Researcher: The target is a DUF2203 domain-containing protein from an Elusimicrobiota bacterium, possibly just one domain of it. The site is mainly helical, with neighbouring strand and loop residues. Our binder is a nanobody, numbered sequentially along its chain rather than by an antibody scheme.

The target sequence is: MKLFTVEEAEALIPELERIFSAVAELAARAEAKALALRRRDERGESDPAAAAIERAQIQFLAQSADERLREVVELGAVPKGVAPALVDFPHRLGGRDVYLCWRLGEKRLTHYHGFDEGFSERRPLPRGRPS

The starting nanobody is: QVQLQESGGGLVQAGGSLRLSCTASGRTLVNAPMGWFRQAPGKEREFVATVFLSVDYEDYADSVKGRFTISRDNAKNTVYLQMNSLKPEDTAVYYCAAKYLTDGTTDTYKYYWGQGTQVTVSS

Modelled complex:
């Protein structure tokens, strides 16, 4: 398990923003296609051969979005959600292992929580930057 | 190291229901597409259902559509398979699977497999 300093985690924020932008785009395309397919099925207008092709396209987009999320894991971070986009970074704080907690849109790492906690339990980092 | 732990199998009468669970441990499975496969005696392992993390989309084998429902609880790192209107032909060992890319291409996926849970549907 890679432990990040606050500075190391913050340095990844621009890359995480690019990754989650790609995830959001791919997911939106997959969901729009899935909705369109569902609506045609509900109206009795679905052609089985065309529907099979569209299901394969939806699956490819969904797989591609999940693959982009694996890039976060390869950086050593832990994706915890996609709507909202949440990433945790393993960190050592005062001799204790915790997660630095980041939500898409935050420009700095300002909060942490324990390994058994989540976003709703996060606390501000101590005043000043730990190192 | 990644481990998948299945539970919920058993003996049930035709028309009955079971709910299978699969809990993943290990960080590498957080993003993996997860799903269920099954293998009846003397047959090849076949796809049952899959669910994705990043999109609201599930897919099913034709033989189970309308009867089985897959779902995912990201907080528990768990995938469920709700099996309704069970038939004797659903009798099989059910395997949880997680799929991840080994080198960034769509053609070189690795699967992590659970040990399987037996589902037996009596007539």
């Amino acid at each position: 398990m890679k432990l990040f300093t606050v500075e190391e985690a913050e340095a990844l924020i621009p890359e995480l923003e690019r990754i989650f932008s790609a995830v959001a785009e791919l997911a939106a395309r997959a969901e729009a296609k899935a909705l369109a397919l569902r609506r045609r099925d509900e109206r009795g207008e679905s052609d089985p051969a065309a529907a099979a092709i569209e299901r394969a396209q939806i699956q490819f987009l969904a797989q591609s979005a999940d693959e982009r999320l694996r890039e976060v894991v390869e950086l050593g971070a832990v994706p915890k959600g996609v709507a909202p986009a949440l990433v945790d970074f393993p960190h050592r704080l005062g001799g204790r292992d915790v997660y630095l907690c980041w939500r898409l849109g935050e420009k700095r790492l300002t909060h942490y929580h324990g390994f058994d906690e989540g976003f709703s339990e996060r606390r501000p980092l101590p005043r000043g930057r730990p190192s | 190291q990644v481990q998948l732990q299945e539970s919920g199998g058993g003996l049930v009468q035709a028309g009955g229901s079971l709910r299978l669970s699969c809990t993943a441990s290990g960080r590498t499975l957080v993003n993996a597409p997860m799903g269920w496969f099954r293998q009846a005696p003397g047959k090849e392992r076949e796809f049952v259902a899959t669910v994705f993390l990043s999109v609201d989309y599930e897919d099913y084998a034709d033989s189970v559509k309308g009867r089985f429902t897959i779902s995912r609880d990201n907080a528990k790192n768990t995938v469920y398979l709700q099996m309704n209107s069970l038939k004797p032909e659903d009798t099989a060992v059910y395997y949880c699977a997680a799929k991840y890319l080994t080198d960034g291409t769509t053609d070189t996926y690795k699967y992590y497999w659970g040990q399987g849970t037996q589902v037996t549907v009596s007539s």

Modeller: Every structure and binding outcome here is computed, not measured. Each mutant is compared with the template, meaning the best design so far.

Researcher: Take S to H at position 54, in CDR2. The serine rests against target A65 and hydrogen-bonds to D66 through side chain and backbone.

Modeller: The mutant is predicted to bind worse and has no reliable pose. A small hydroxyl suits close bonding to aspartate, and a histidine ring probably cannot fit the same space.

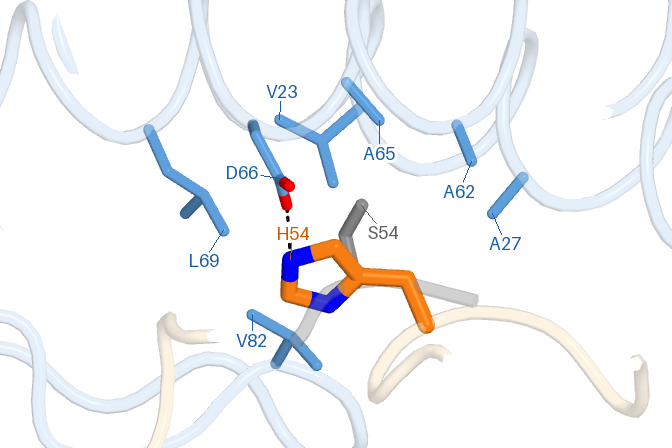
S to H at position 54 near target A65, D66 and L69, with the old side chain gray, the new one orange and target residues blue. Only one of the repeated predictions is pictured each time, with dashes for its possible hydrogen bonds; only those that persist from model to model count as bonds in the text.

Researcher: What about F to L at position 52? This CDR2 ring lies on target Q59, A62 and Q63.

Modeller: That is expected to reduce affinity, and the nanobody's placement becomes uncertain. Leucine is still hydrophobic, but may cover this stretch of helix less well than a flat ring.

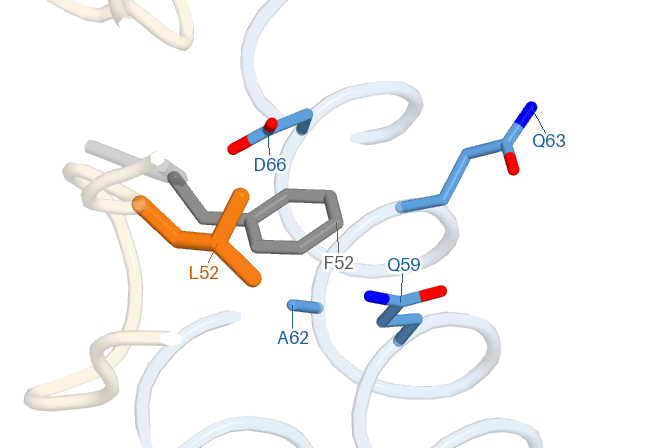
F to L at position 52, with target Q59, A62 and Q63.

Researcher: And Y to Q at position 57, where the CDR2 tyrosine touches target A34 and I58?

Modeller: The modelled interface deteriorates, with no dependable pose. Both target side chains are nonpolar, so a flexible amide is plausibly a poorer partner than an aromatic face.

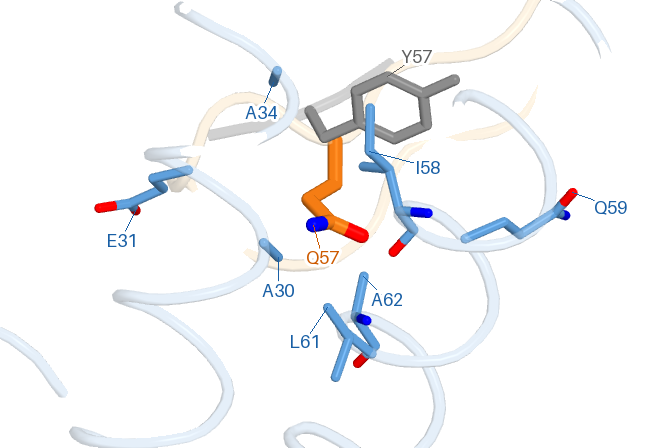
Y to Q at position 57, overlaid on the template's pose, with target A34 and I58.

Researcher: V55 in CDR2 nestles among target A27, A30 and A62. What does V to A at position 55 do?

Modeller: It is predicted to diminish binding, and no convincing arrangement emerges. Those small alanines likely leave a hollow that valine fills and alanine cannot.

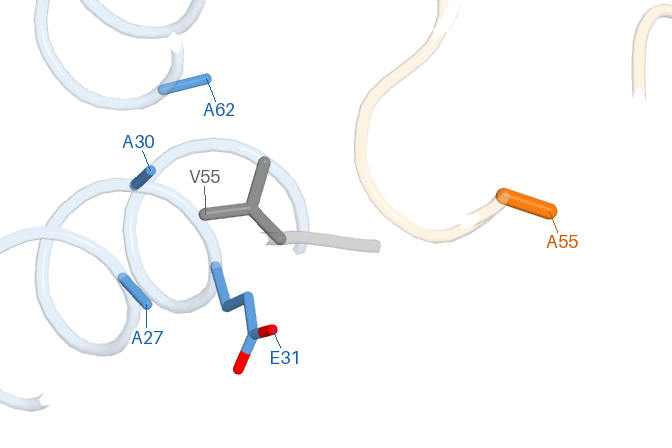
V to A at position 55, overlaid on the template's pose, with target A27, A30 and A62.

Researcher: Consider F to W at position 52, the ring against target Q59, A62 and Q63.

Modeller: This mutant is predicted to bind worse, without a trustworthy pose. Since leucine also falls short, I infer that the spot favors phenylalanine's particular size and shape.

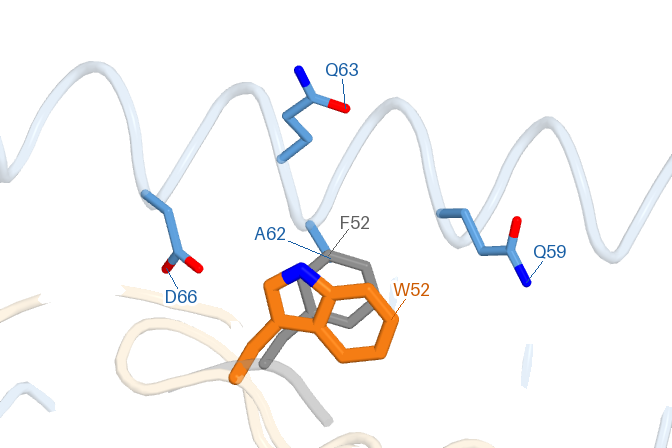
F to W at position 52, with target Q59, A62 and Q63.

Researcher: How about D to T at position 59? This CDR2 aspartate only grazes target R55 and Q59.

Modeller: Predicted binding is essentially unchanged, so the template stays. Threonine makes no lasting target contact, binder S54 now packs against D66, and framework K65 no longer sits near the target's similarly charged R55. The aspartate seems to contribute little here.

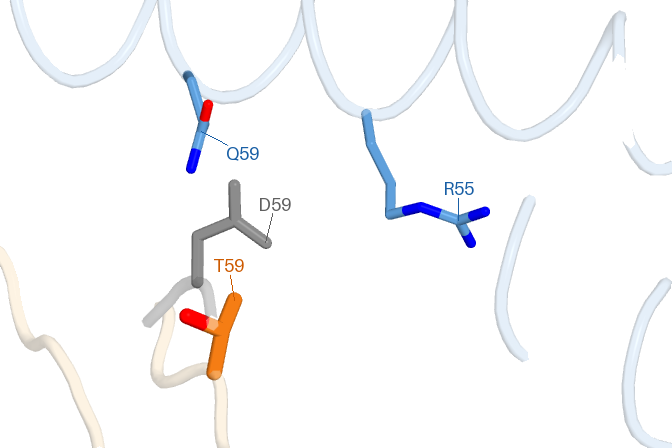
D to T at position 59, with target R55 and Q59.

Researcher: In CDR1, P33 leans on target D66. What happens with P to Y at position 33?

Modeller: Affinity is expected to drop, and the pose is unresolved. Proline is compact and restrains the backbone, and tyrosine may disturb both the fit and the loop's shape.

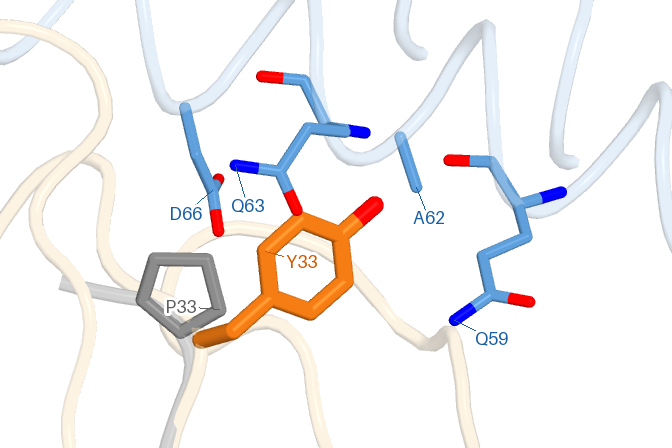
P to Y at position 33, overlaid on the template's pose, with target Q63 and D66.

Researcher: Take D to Y at position 56. This CDR2 aspartate has a backbone hydrogen bond with target E31.

Modeller: The substitution is predicted to diminish binding and leaves the docking in doubt. A backbone bond could survive a side-chain swap, so the contact alone doesn't explain this. Aspartate may help the loop turn.

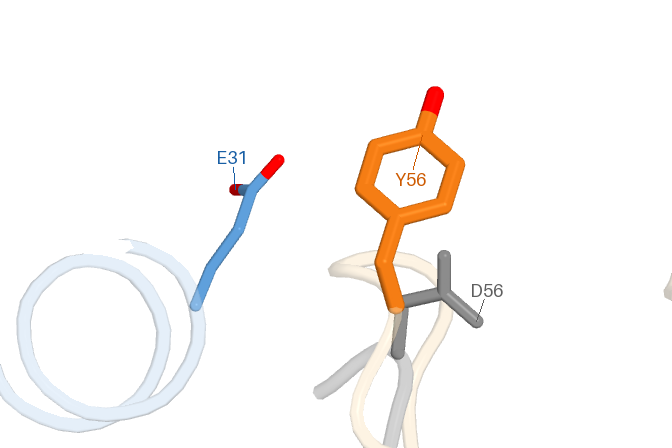
D to Y at position 56, with target E31.

Researcher: In CDR3, Y109 touches and hydrogen-bonds to target Q63. What about Y to H at position 109?

Modeller: The mutant is predicted to bind about as well, and is not carried forward. Histidine keeps no consistent target contact, while binder S54 gains packing against D66. The tyrosine's bond to Q63 therefore looks dispensable.

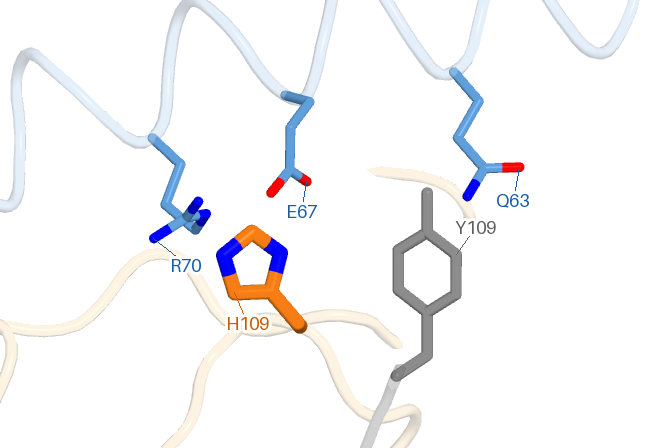
Y to H at position 109, with target Q63, E67 and R70.

Researcher: And K to H at position 99? That CDR3 lysine has no persistent contact with the target.

Modeller: The modelled interface deteriorates, and no pose is credible. Target contacts offer no explanation, though lysine might support the nanobody's own loops.

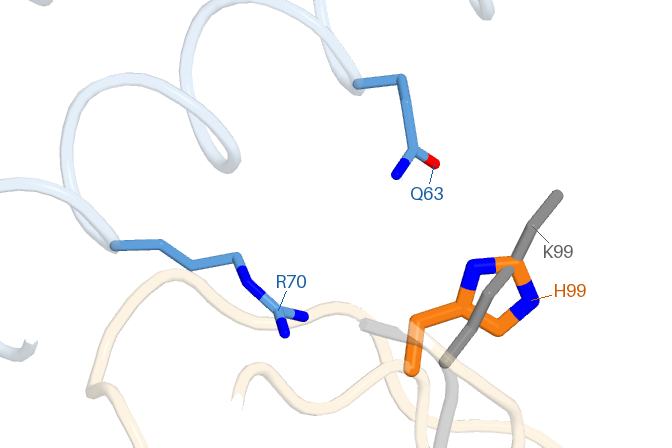
K to H at position 99, overlaid on the template's pose, with target Q63 and R70.

Researcher: What about Y to G at position 109, the tyrosine that meets target Q63?

Modeller: That is expected to reduce affinity, with the placement uncertain. Histidine is tolerated without holding Q63, so the likelier cause is that glycine removes supporting bulk or loosens CDR3.

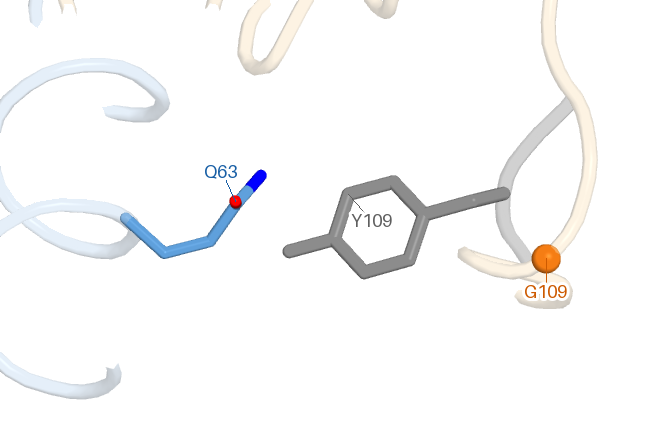
Y to G at position 109, overlaid on the template's pose, with target Q63.

Researcher: Y100 in CDR3 lies against target R70. How does Y to L at position 100 fare?

Modeller: It is predicted to bind far better, and this mutant becomes the template. Leucine also lies against R70, so the contacts don't account for the gain. Perhaps the smaller side chain fits more easily along the arginine's nonpolar stem.

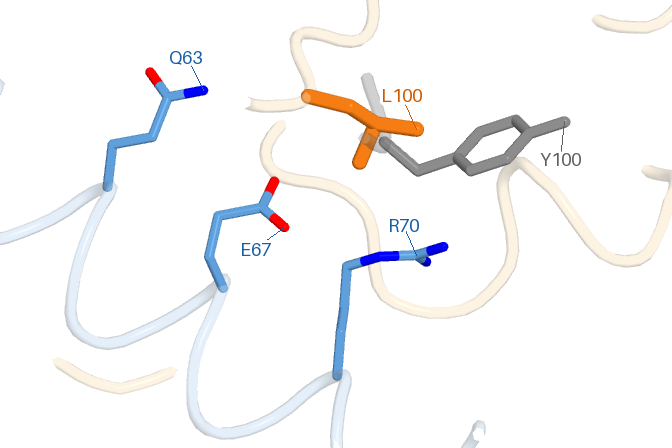
Y to L at position 100, with target Q63, E67 and R70.

Researcher: Consider L to F at position 53. This CDR2 leucine touches target L69 and has a backbone hydrogen bond with D66.

Modeller: The substitution is predicted to boost binding greatly, and joins L100 in the template. Phenylalanine keeps both interactions and also reaches target P79, G81 and V82. In CDR1, V30 now meets P79, while N31 hydrogen-bonds to R70 and the backbone of D66. The ring apparently fills a largely nonpolar patch between helix and strand, which may help CDR1 settle.

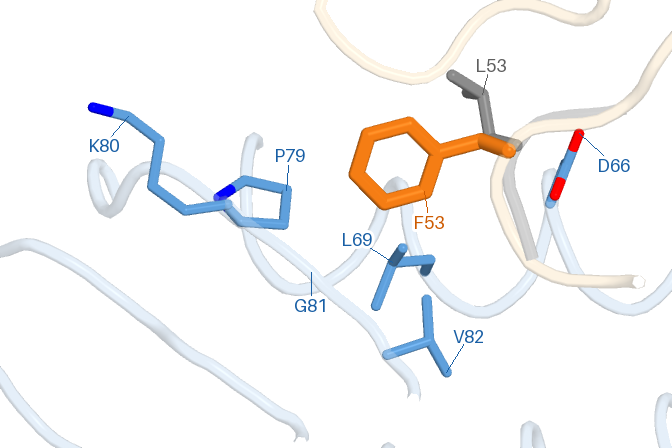
L to F at position 53, with target D66, L69, P79, G81 and V82.

Researcher: What of A to L at position 32? This CDR1 alanine just brushes target D66.

Modeller: The modelled interface deteriorates sharply. Leucine still hardly meets D66, and binder N31 loses its hydrogen bond to R70. The extra bulk probably displaces the loop while adding nothing useful against the target.

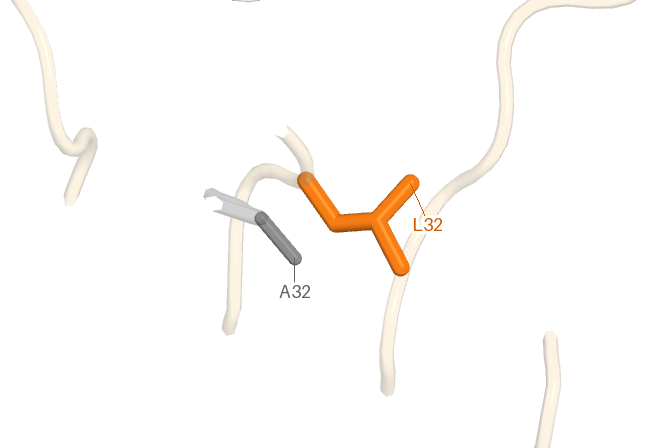
A to L at position 32, with no target residue close enough to draw.

Researcher: And P to I at position 33, the proline resting on target D66?

Modeller: This mutant is predicted to bind much worse. Isoleucine contacts Q63 instead. Binder S54 gains packing on D66 and Y109 a hydrogen bond to Q63, but T28 loses its backbone bond to R70, and N31 its bonds to D66 and R70. Taken with the tyrosine result, this suggests proline holds CDR1 in a suitable shape.

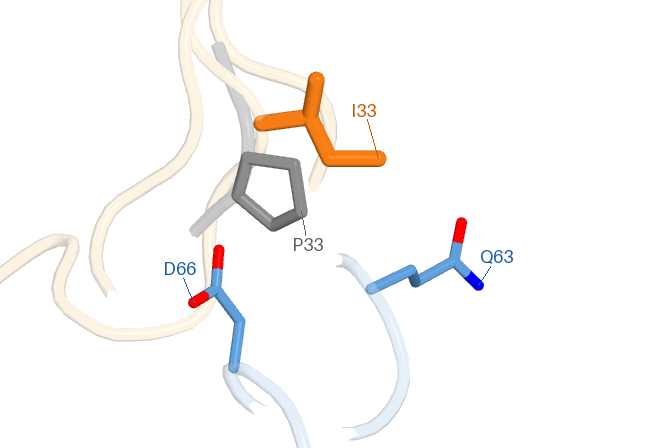
P to I at position 33, with target Q63 and D66.

Researcher: Take F to I at position 53. The ring touches target L69, P79, G81 and V82, and the backbone bonds with D66.

Modeller: That is expected to reduce affinity greatly. Isoleucine keeps the backbone bond and touches D66 and L69, but misses P79, G81 and V82. Binder V30 leaves P79, and N31 loses its bonds to D66 and R70. New contacts from binder P33 and K99 to Q63, and from S54 to D66, don't compensate. Like leucine, isoleucine seems too short to span the patch.

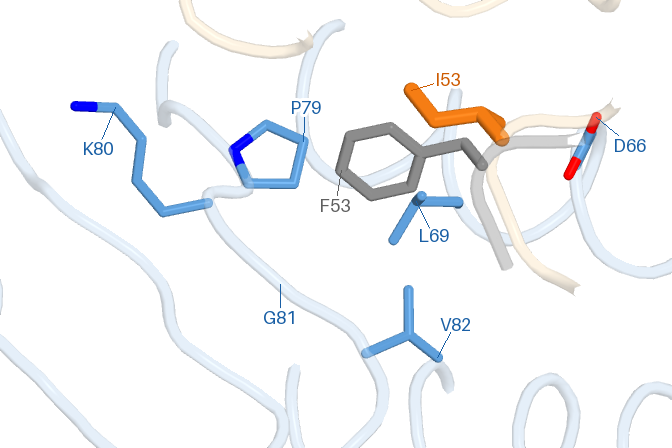
F to I at position 53, with target D66, L69, P79, G81 and V82.

Researcher: Which design comes out best overall?

Modeller: The one combining Y to L at position 100 with L to F at position 53. It is predicted to bind far better than the start, with a confidently modelled interface.

Its sequence is: QVQLQESGGGLVQAGGSLRLSCTASGRTLVNAPMGWFRQAPGKEREFVATVFFSVDYEDYADSVKGRFTISRDNAKNTVYLQMNSLKPEDTAVYYCAAKLLTDGTTDTYKYYWGQGTQVTVSS

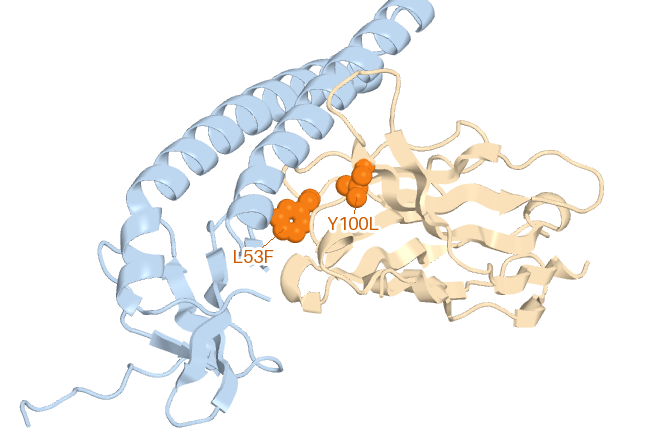
The whole final complex, with the target pale blue, the binder pale orange and side chains that differ from the start as orange spheres.

Researcher: So what does this target want from a binder?

Modeller: The predictions favor a closely fitted CDR2. That means phenylalanine at 52 against target Q59, A62 and Q63, and another at 53 reaching from L69 to P79, G81 and V82. They favor a small serine at 54 bonding to D66, valine at 55 among the target's alanines, aspartate at 56, and tyrosine at 57 over A34 and I58.

In CDR1, they favor compact alanine and proline at 32 and 33, with N31 bonding to target D66 and R70. In CDR3, they prefer leucine to tyrosine at 100, beside R70, and lysine to histidine at 99. Threonine at 59 and histidine at 109 look tolerated, at least in the starting design.

They argue against added bulk at binder positions 32, 33, 54 and 56, smaller side chains at 53, 55 and 57, resizing the ring at 52, and glycine at 109.